# Side-chain swaps in a minibinder against YhjD

The target is YhjD from Bacillales.

Target sequence: MSKIPTDIRHLIEQSIYLPMTATVLNKDMNVVKKSPFKLKDPYLHLIEEALKLVQKDLAEVRKELRRQKVKVLKAKQDEAFTTYTFYYNGYEEHHSYFNPRIRNKVNELIEHYLFKTEKKSGIPTS

Starting minibinder sequence: SAYEREKRRLQEKVDMIIEYLEENPDSPQAKRLARRYLLEFKRAVARFPEVLRRRVARLEELAAQ

Folding the sequences together gives this model.
Amino acid sequence: MSKIPTDIRHLIEQSIYLPMTATVLNKDMNVVKKSPFKLKDPYLHLIEEALKLVQKDLAEVRKELRRQKVKVLKAKQDEAFTTYTFYYNGYEEHHSYFNPRIRNKVNELIEHYLFKTEKKSGIPTS
Amino acid sequence: SAYEREKRRLQEKVDMIIEYLEENPDSPQAKRLARRYLLEFKRAVARFPEVLRRRVARLEELAAQ
Repeated sequence: MSKIPTDIRHLIEQSIYLPMTATVLNKDMNVVKKSPFKLKDPYLHLIEEALKLVQKDLAEVRKELRRQKVKVLKAKQDEAFTTYTFYYNGYEEHHSYFNPRIRNKVNELIEHYLFKTEKKSGIPTS
Repeated sequence: SAYEREKRRLQEKVDMIIEYLEENPDSPQAKRLARRYLLEFKRAVARFPEVLRRRVARLEELAAQ
């Protein structure tokens, strides 16, 4: 039975996934830079804008976790599971996450931020 | 207690894999990980039969398809 409120747990999970999302976007930007794409700049701009939004949201999440005096540390990782230690309100909790699920969450976030950037830049449909 | 904590830990891990495979039935990576951990879970069934017996059977089914 967790002592961490659901809204705080959500913030903690965002603080885990958003840095991973930023890392993947940076890595993919370098792949696109070195790729044989004929016109690279639109894809690079899309990734750069998505990365800016990720960093903005990550900063907001980290600010709120600091305000709530929450600490998140990676405790252990193997091929299947990554375990974190959460410190909140004097409580210490250990939570394990299935690594393929972590990857899927990061993939969902990448899609979210790429589509979010596209919508802001979108061509009017009506 | 240590017994209850270990029971919960194993149940949660098996459920995470089962849930993932039900949503992603063709994931070769998740199937490999499930098979790797099945031996640990199977050995634990004798200690925690009520929470693991059906879960391990379900995981075995999902990993085999």

All structures and outcomes here are computational predictions that have not been tested experimentally.

## 1. K13L/M16A

K13L/M16A is predicted to boost binding over the starting design and is carried forward. Leu13 keeps the lysine's contact with target Phe81, offering that ring a fully nonpolar partner. Met16 lies against target Phe81, Ser96, Tyr97 and Phe98, whereas Ala16 only grazes the phenylalanines. The smaller side chain may make room for binder Glu12, which gains hydrogen bonds to target His95 and the Ser96 backbone.

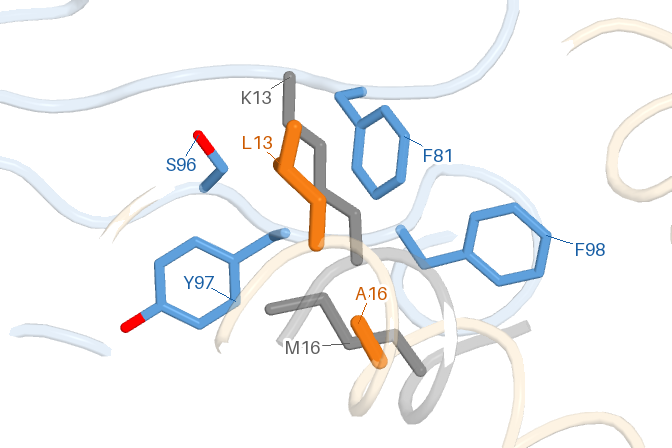
K13L/M16A, with old side chains in gray, new ones in orange, and target Phe81, Ser96, Tyr97 and Phe98 in blue. These views use one predicted model apiece and draw its polar contacts as dashes; some don't hold up in repeat predictions, and the text doesn't count them.

## 2. L13F/Q29F

With L13F/Q29F, computed binding goes down sharply from the best design so far. Aromatic rings replace the leucine beside target Phe81 and the glutamine that hydrogen-bonds to target Arg103. Phenylalanine cannot make that bond, but the variant has no reliable placement, so the cause remains uncertain.

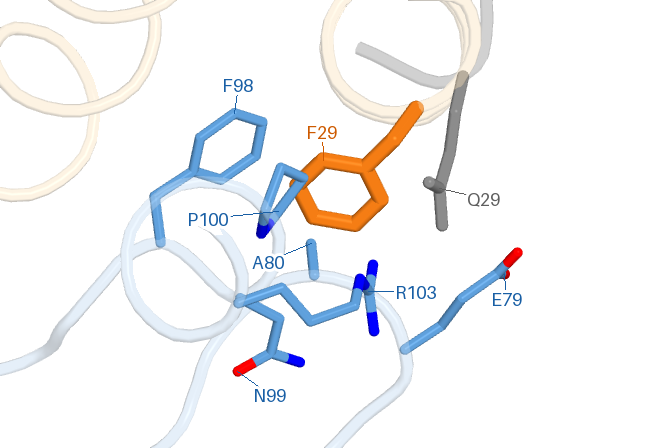
Q29F overlaid on the earlier pose, with target Phe98, Pro100 and Arg103.

## 3. L13F/E23K/L33I

The L13F/E23K/L33I variant is predicted to bind much more weakly. Phe13 touches target Phe81 and Ser96, but binder Glu12 loses its hydrogen bonds. Reversing the charge at position 23 removes the salt bridge to target Arg101. Ile33, which branches closer to the backbone than leucine, keeps target Glu79 and Ala80 but no longer reaches Phe98 or Pro100. Any of these losses could contribute.

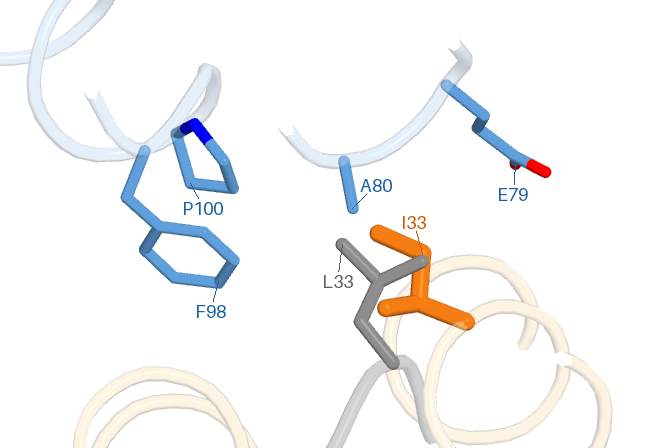
L33I with target Glu79, Ala80, Phe98 and Pro100.

## 4. A30M/R36Y

A30M/R36Y is predicted to diminish binding greatly. Binder Ala30 sits against target Phe98, where methionine may be too large, and tyrosine cannot reproduce the salt bridge from Arg36 to target Glu79. The modelled complex is too uncertain to confirm either explanation.

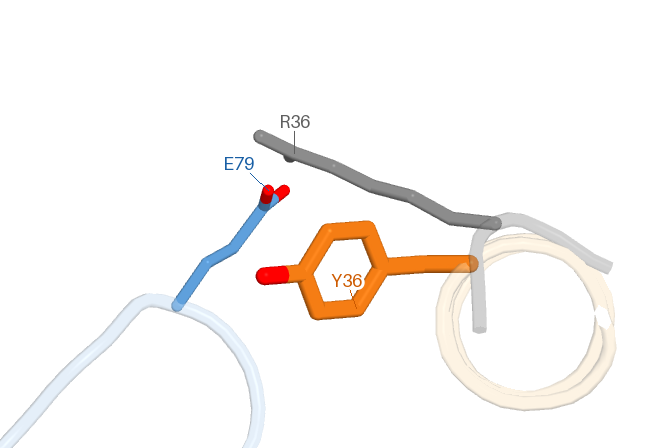
R36Y superimposed on the earlier pose, beside target Glu79.

## 5. A16M/Y37F

Computed binding goes down with A16M/Y37F. The restored Met16 again covers target Phe81 and Ser96 through Phe98, and binder Glu12 loses its hydrogen bonds, suggesting that the two side chains compete for space. Phe37 stays against target Ala80 but lacks the hydroxyl for bonding to Asp78.

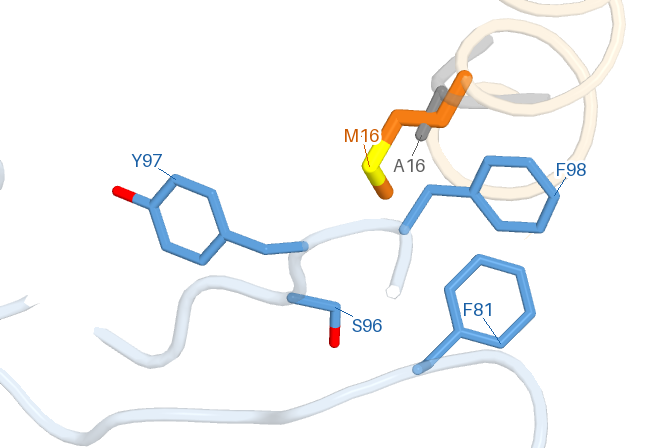
A16M with target Phe81, Ser96, Tyr97 and Phe98.

## 6. I17V/E23W/R36L

I17V/E23W/R36L is predicted to bind far more weakly. Valine shortens a first-helix side chain that touches target Phe81 and Phe98, while the other swaps remove the charges paired with target Arg101 and Glu79. No dependable binding geometry emerges, and the effects cannot be separated.

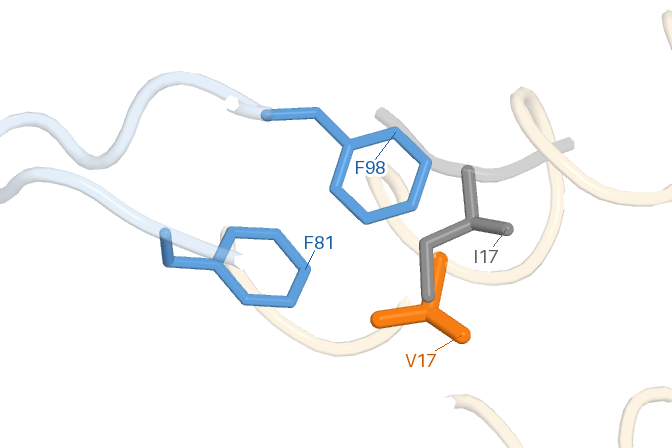
I17V beside target Phe81 and Phe98.

## 7. E12N/R32F

E12N/R32F leaves computed binding essentially unchanged and is not kept. Asn12 gives up the glutamate's hydrogen bonds to target His95 and Ser96, while Phe32 brushes target Glu79, where arginine has no lasting contact. Those bonds therefore seem dispensable, unless the new ring offsets their loss.

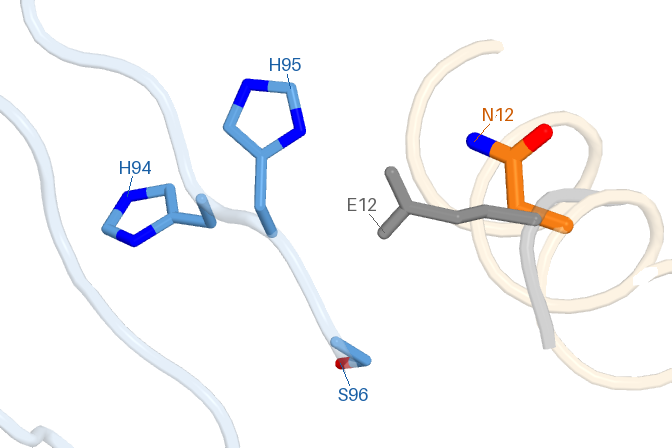
E12N with target His94, His95 and Ser96.

## 8. A16L/Q29F/L33F

Together, A16L/Q29F/L33F are predicted to diminish binding markedly. The swaps add bulk at positions 16 and 33, both near target Phe98, and remove the glutamine bonded to target Arg103. Crowding is plausible, although the binder cannot be placed well enough to show it.

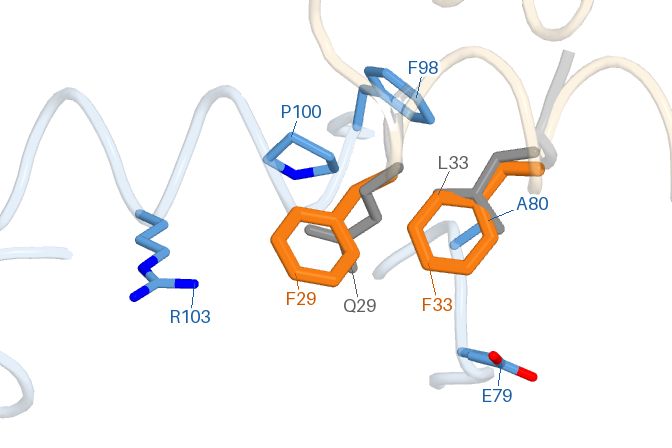
Q29F/L33F with target Glu79, Ala80, Phe98, Pro100 and Arg103.

## 9. Y20F/S27D

The Y20F/S27D variant is predicted to bind more tightly and becomes the best design so far. Phe20 loses the tyrosine's hydrogen bond to target Asn104 but still rests against Phe98, Pro100, Arg101 and Asn104. In the binder's loop, Asp27 forms a salt bridge with target Arg103, where serine has no stable partner. Binder Gln29 and Ala30 also gain contact with target Pro100, so the charge pair may help seat the second helix.

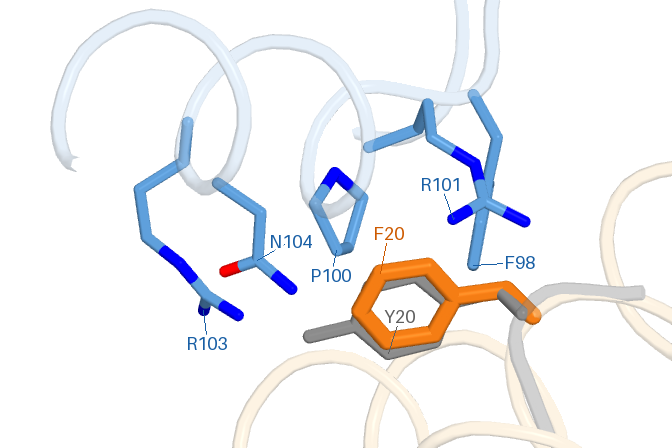
Y20F with target Phe98, Pro100, Arg101 and Asn104.

## 10. E23N/D27E

With E23N/D27E, computed binding goes down. Neutral Asn23 loses the salt bridge to target Arg101. Glu27 keeps its charge but hydrogen-bonds to target Asn104 instead of pairing with Arg103, suggesting that side-chain length matters in this loop as well as charge.

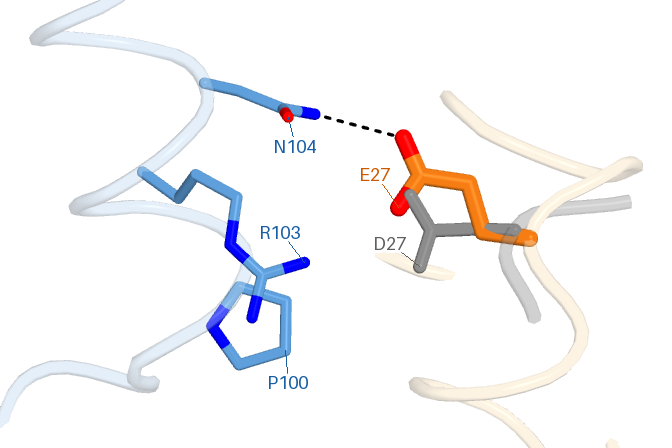
D27E with target Pro100, Arg103 and Asn104.

## 11. F20K/E23W

F20K/E23W is predicted to diminish binding severely. A flexible, positive lysine replaces the ring lying against target Phe98, Pro100 and Arg101, and tryptophan replaces that arginine's acidic partner. Lost packing and charge repulsion are both plausible, though the new contacts cannot be assigned reliably.

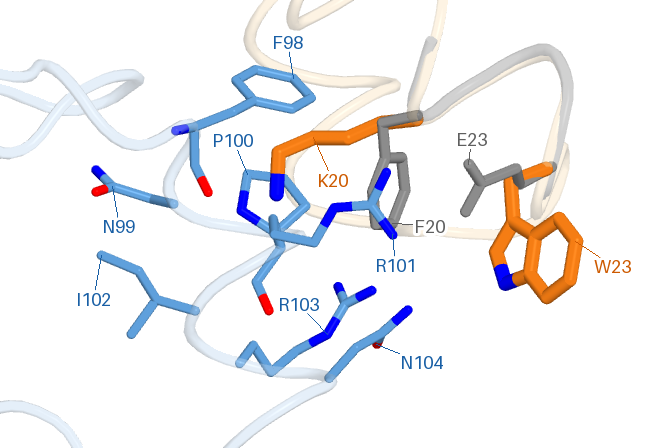
F20K/E23W overlaid on the earlier pose, with target Phe98 through Asn104.

## 12. D27A/L33I

The D27A/L33I variant is predicted to bind more weakly. Ala27 cannot pair with target Arg103, and binder Gln29 loses its hold on target Arg103 and Pro100. As in variant 3, Ile33 falls short of target Phe98 and Pro100, which suggests that this site needs leucine's shape as well as its nonpolar character.

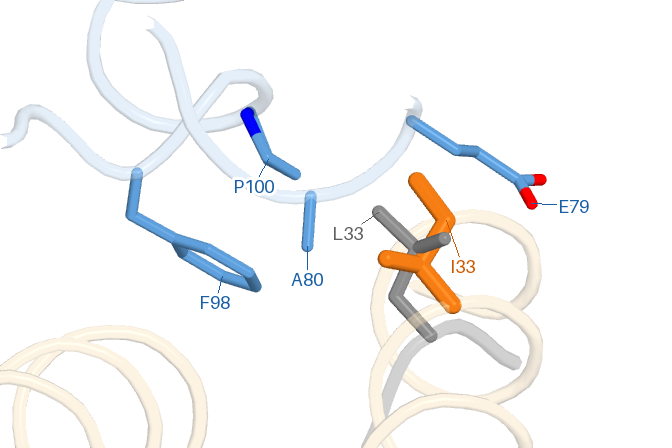
L33I beside target Glu79, Ala80, Phe98 and Pro100.

## 13. R36K/L38V/R47K

Computed binding goes up with R36K/L38V/R47K, and all three swaps are carried forward. Lys36 preserves the arginine's salt bridge to target Glu79, while positions 38 and 47 make no persistent target contact before or after. Binder Tyr37 loses its hydrogen bond to target Asp78. These contacts do not explain the gain.

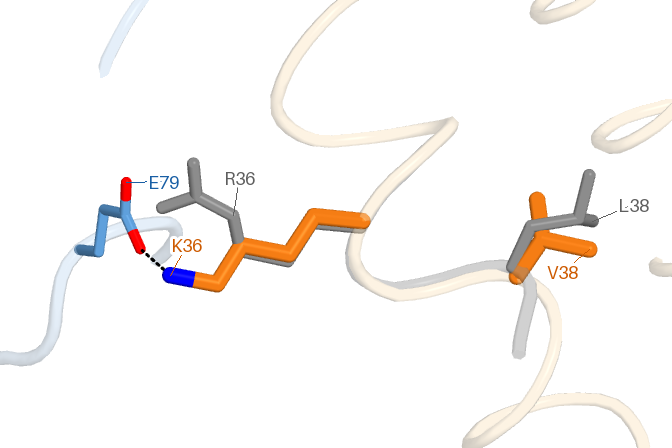
R36K/L38V with target Glu79.

## 14. L13Y/L33N

L13Y/L33N is predicted to bind much more weakly than the best design so far. Tyr13 retains target Phe81 and adds a hydrogen bond to Ser96. Asn33 bonds to the backbone of target Glu79 and touches Phe98, but gives up the leucine's contacts with Ala80 and Pro100. The new polar bonds apparently fail to repay the lost nonpolar packing.

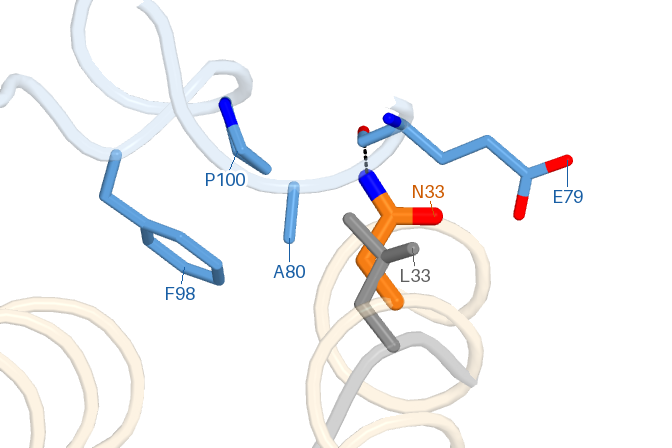
L33N with target Glu79, Ala80, Phe98 and Pro100.

## 15. A30I/L33A

With A30I/L33A, computed binding goes down steeply. The binder shifts: Ile30 loses the alanine's contacts with target Phe98 and Pro100, and Ala33 retains only Pro100 from the leucine's site. Binder Asp27 and Gln29 both release target Arg103, while binder Arg9 approaches the like charge of target Lys76. Moving bulk from position 33 to 30 seems to unseat the second helix.

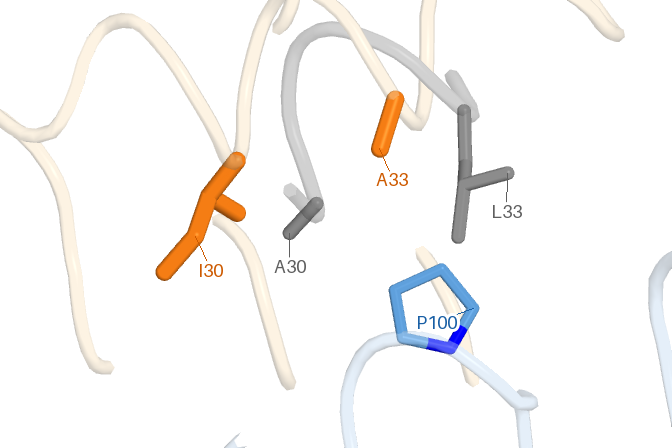
A30I/L33A near target Pro100, with the old binder overlaid on the new pose.

## 16. K36R/Y37L

K36R/Y37L is predicted to bind about as tightly and is not adopted. Arg36 pairs with target Glu79 just as lysine does. Leu37 only skims target Ala80 and Phe81, whereas tyrosine lies against Ala80 and hydrogen-bonds to Glu79. Either positive residue appears to serve at 36, and the tyrosine seems replaceable.

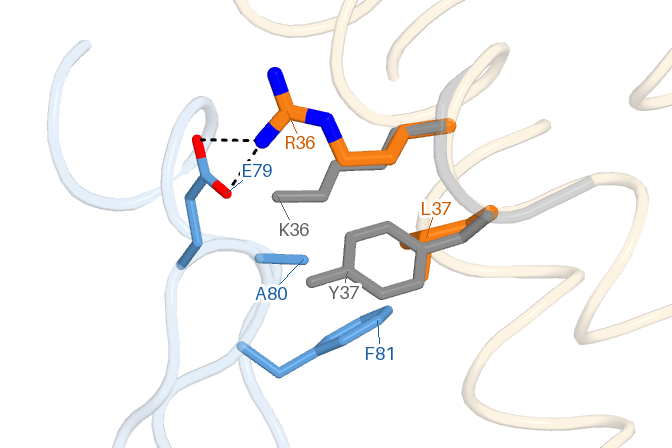
K36R/Y37L with target Glu79, Ala80 and Phe81.

## 17. L33R/K36T

L33R/K36T is predicted to diminish binding substantially. Arg33 reaches the same target residues as leucine, but brings a charge beside nonpolar Ala80, Phe98 and Pro100, where shedding water may be costly. Thr36 still touches target Glu79 but cannot form the salt bridge. New contacts from binder Tyr37 to target Asp78 and Phe81 do not compensate.

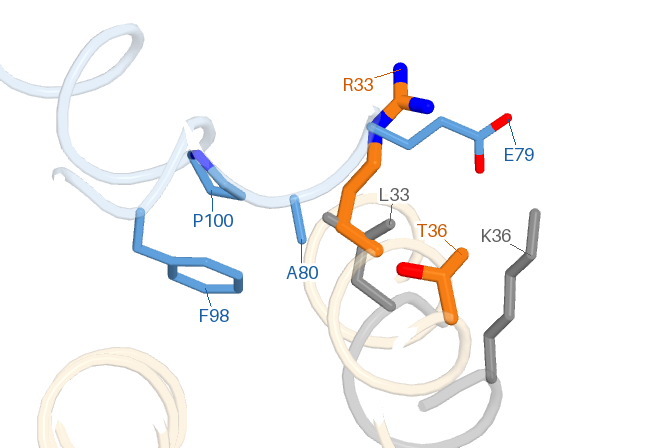
L33R/K36T with target Glu79, Ala80, Phe98 and Pro100.

## 18. I17W/N24S/F41D

The I17W/N24S/F41D variant is predicted to bind far more weakly. Tryptophan may overfill the isoleucine's site at target Phe81 and Phe98. Binder Asn24 only grazes target Arg101 and Asn104, and binder Phe41 makes slight contact with target Phe81, an unlikely partner for aspartate. Without a trustworthy model of the complex, the cause stays open.

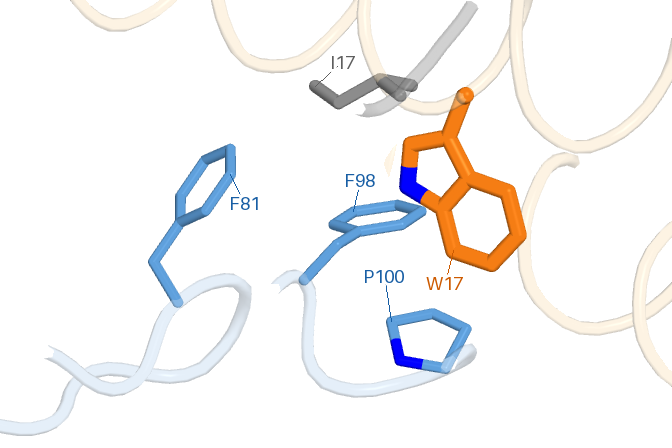
I17W with target Phe81, Phe98 and Pro100.

## 19. L13M/A30I

Computed binding goes down with L13M/A30I. Met13 keeps target Phe81 and adds Ser96, and Ile30 maintains the alanine's contacts with target Phe98 and Pro100. As in variant 15, however, binder Asp27 and Gln29 lose target Arg103, and binder Arg9 nears target Lys76. The shared A30I swap is the likely cause, though it is never tested alone.

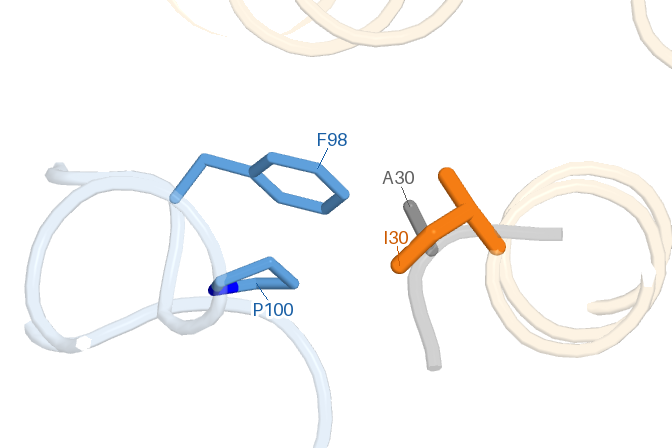
A30I beside target Phe98 and Pro100.

## The final design and what the predictions favor

The best design overall is variant 13, which carries K13L/M16A/Y20F/S27D/R36K/L38V/R47K and is predicted to bind much more tightly than the start, with a confidently modelled interface.

Final sequence: SAYEREKRRLQELVDAIIEFLEENPDDPQAKRLARKYVLEFKRAVAKFPEVLRRRVARLEELAAQ

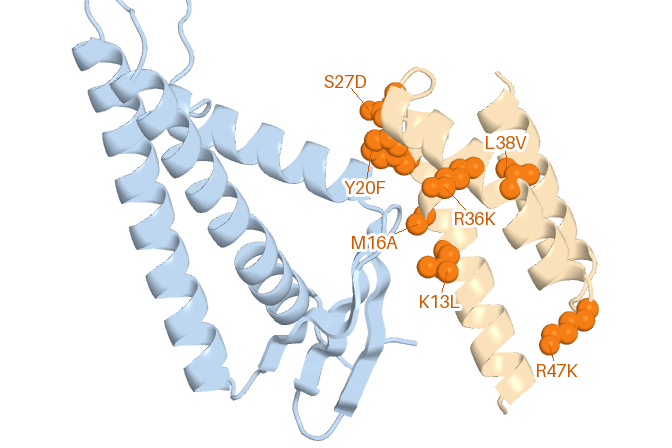
The final complex, with the target in pale blue, the binder in pale orange and side chains that differ from the start as orange spheres.

Because every variant combines swaps, preferences at single positions are inferences. The predictions favor a closely fitted nonpolar core. On the binder's first helix, Leu13 and Ile17 cover target Phe81, and Phe20 lies over target Phe98 and Pro100. On the second, Leu33 spans from target Glu79 and Ala80 to Phe98 and Pro100. Alanine is favored at binder positions 16 and 30, probably because it lets the helices sit close to the target.

Around this core, the predictions favor complementary charges: binder Glu23 for target Arg101, binder Asp27 and the polar Gln29 for target Arg103, and lysine or arginine at binder position 36 for target Glu79. Binder positions 12 and 37 appear more tolerant. The changes to avoid, as modelled, are added bulk at 16 or 30, aromatic rings at 13, 17 or 29, a positive charge at 20, replacement of Leu33, and loss of the salt bridges.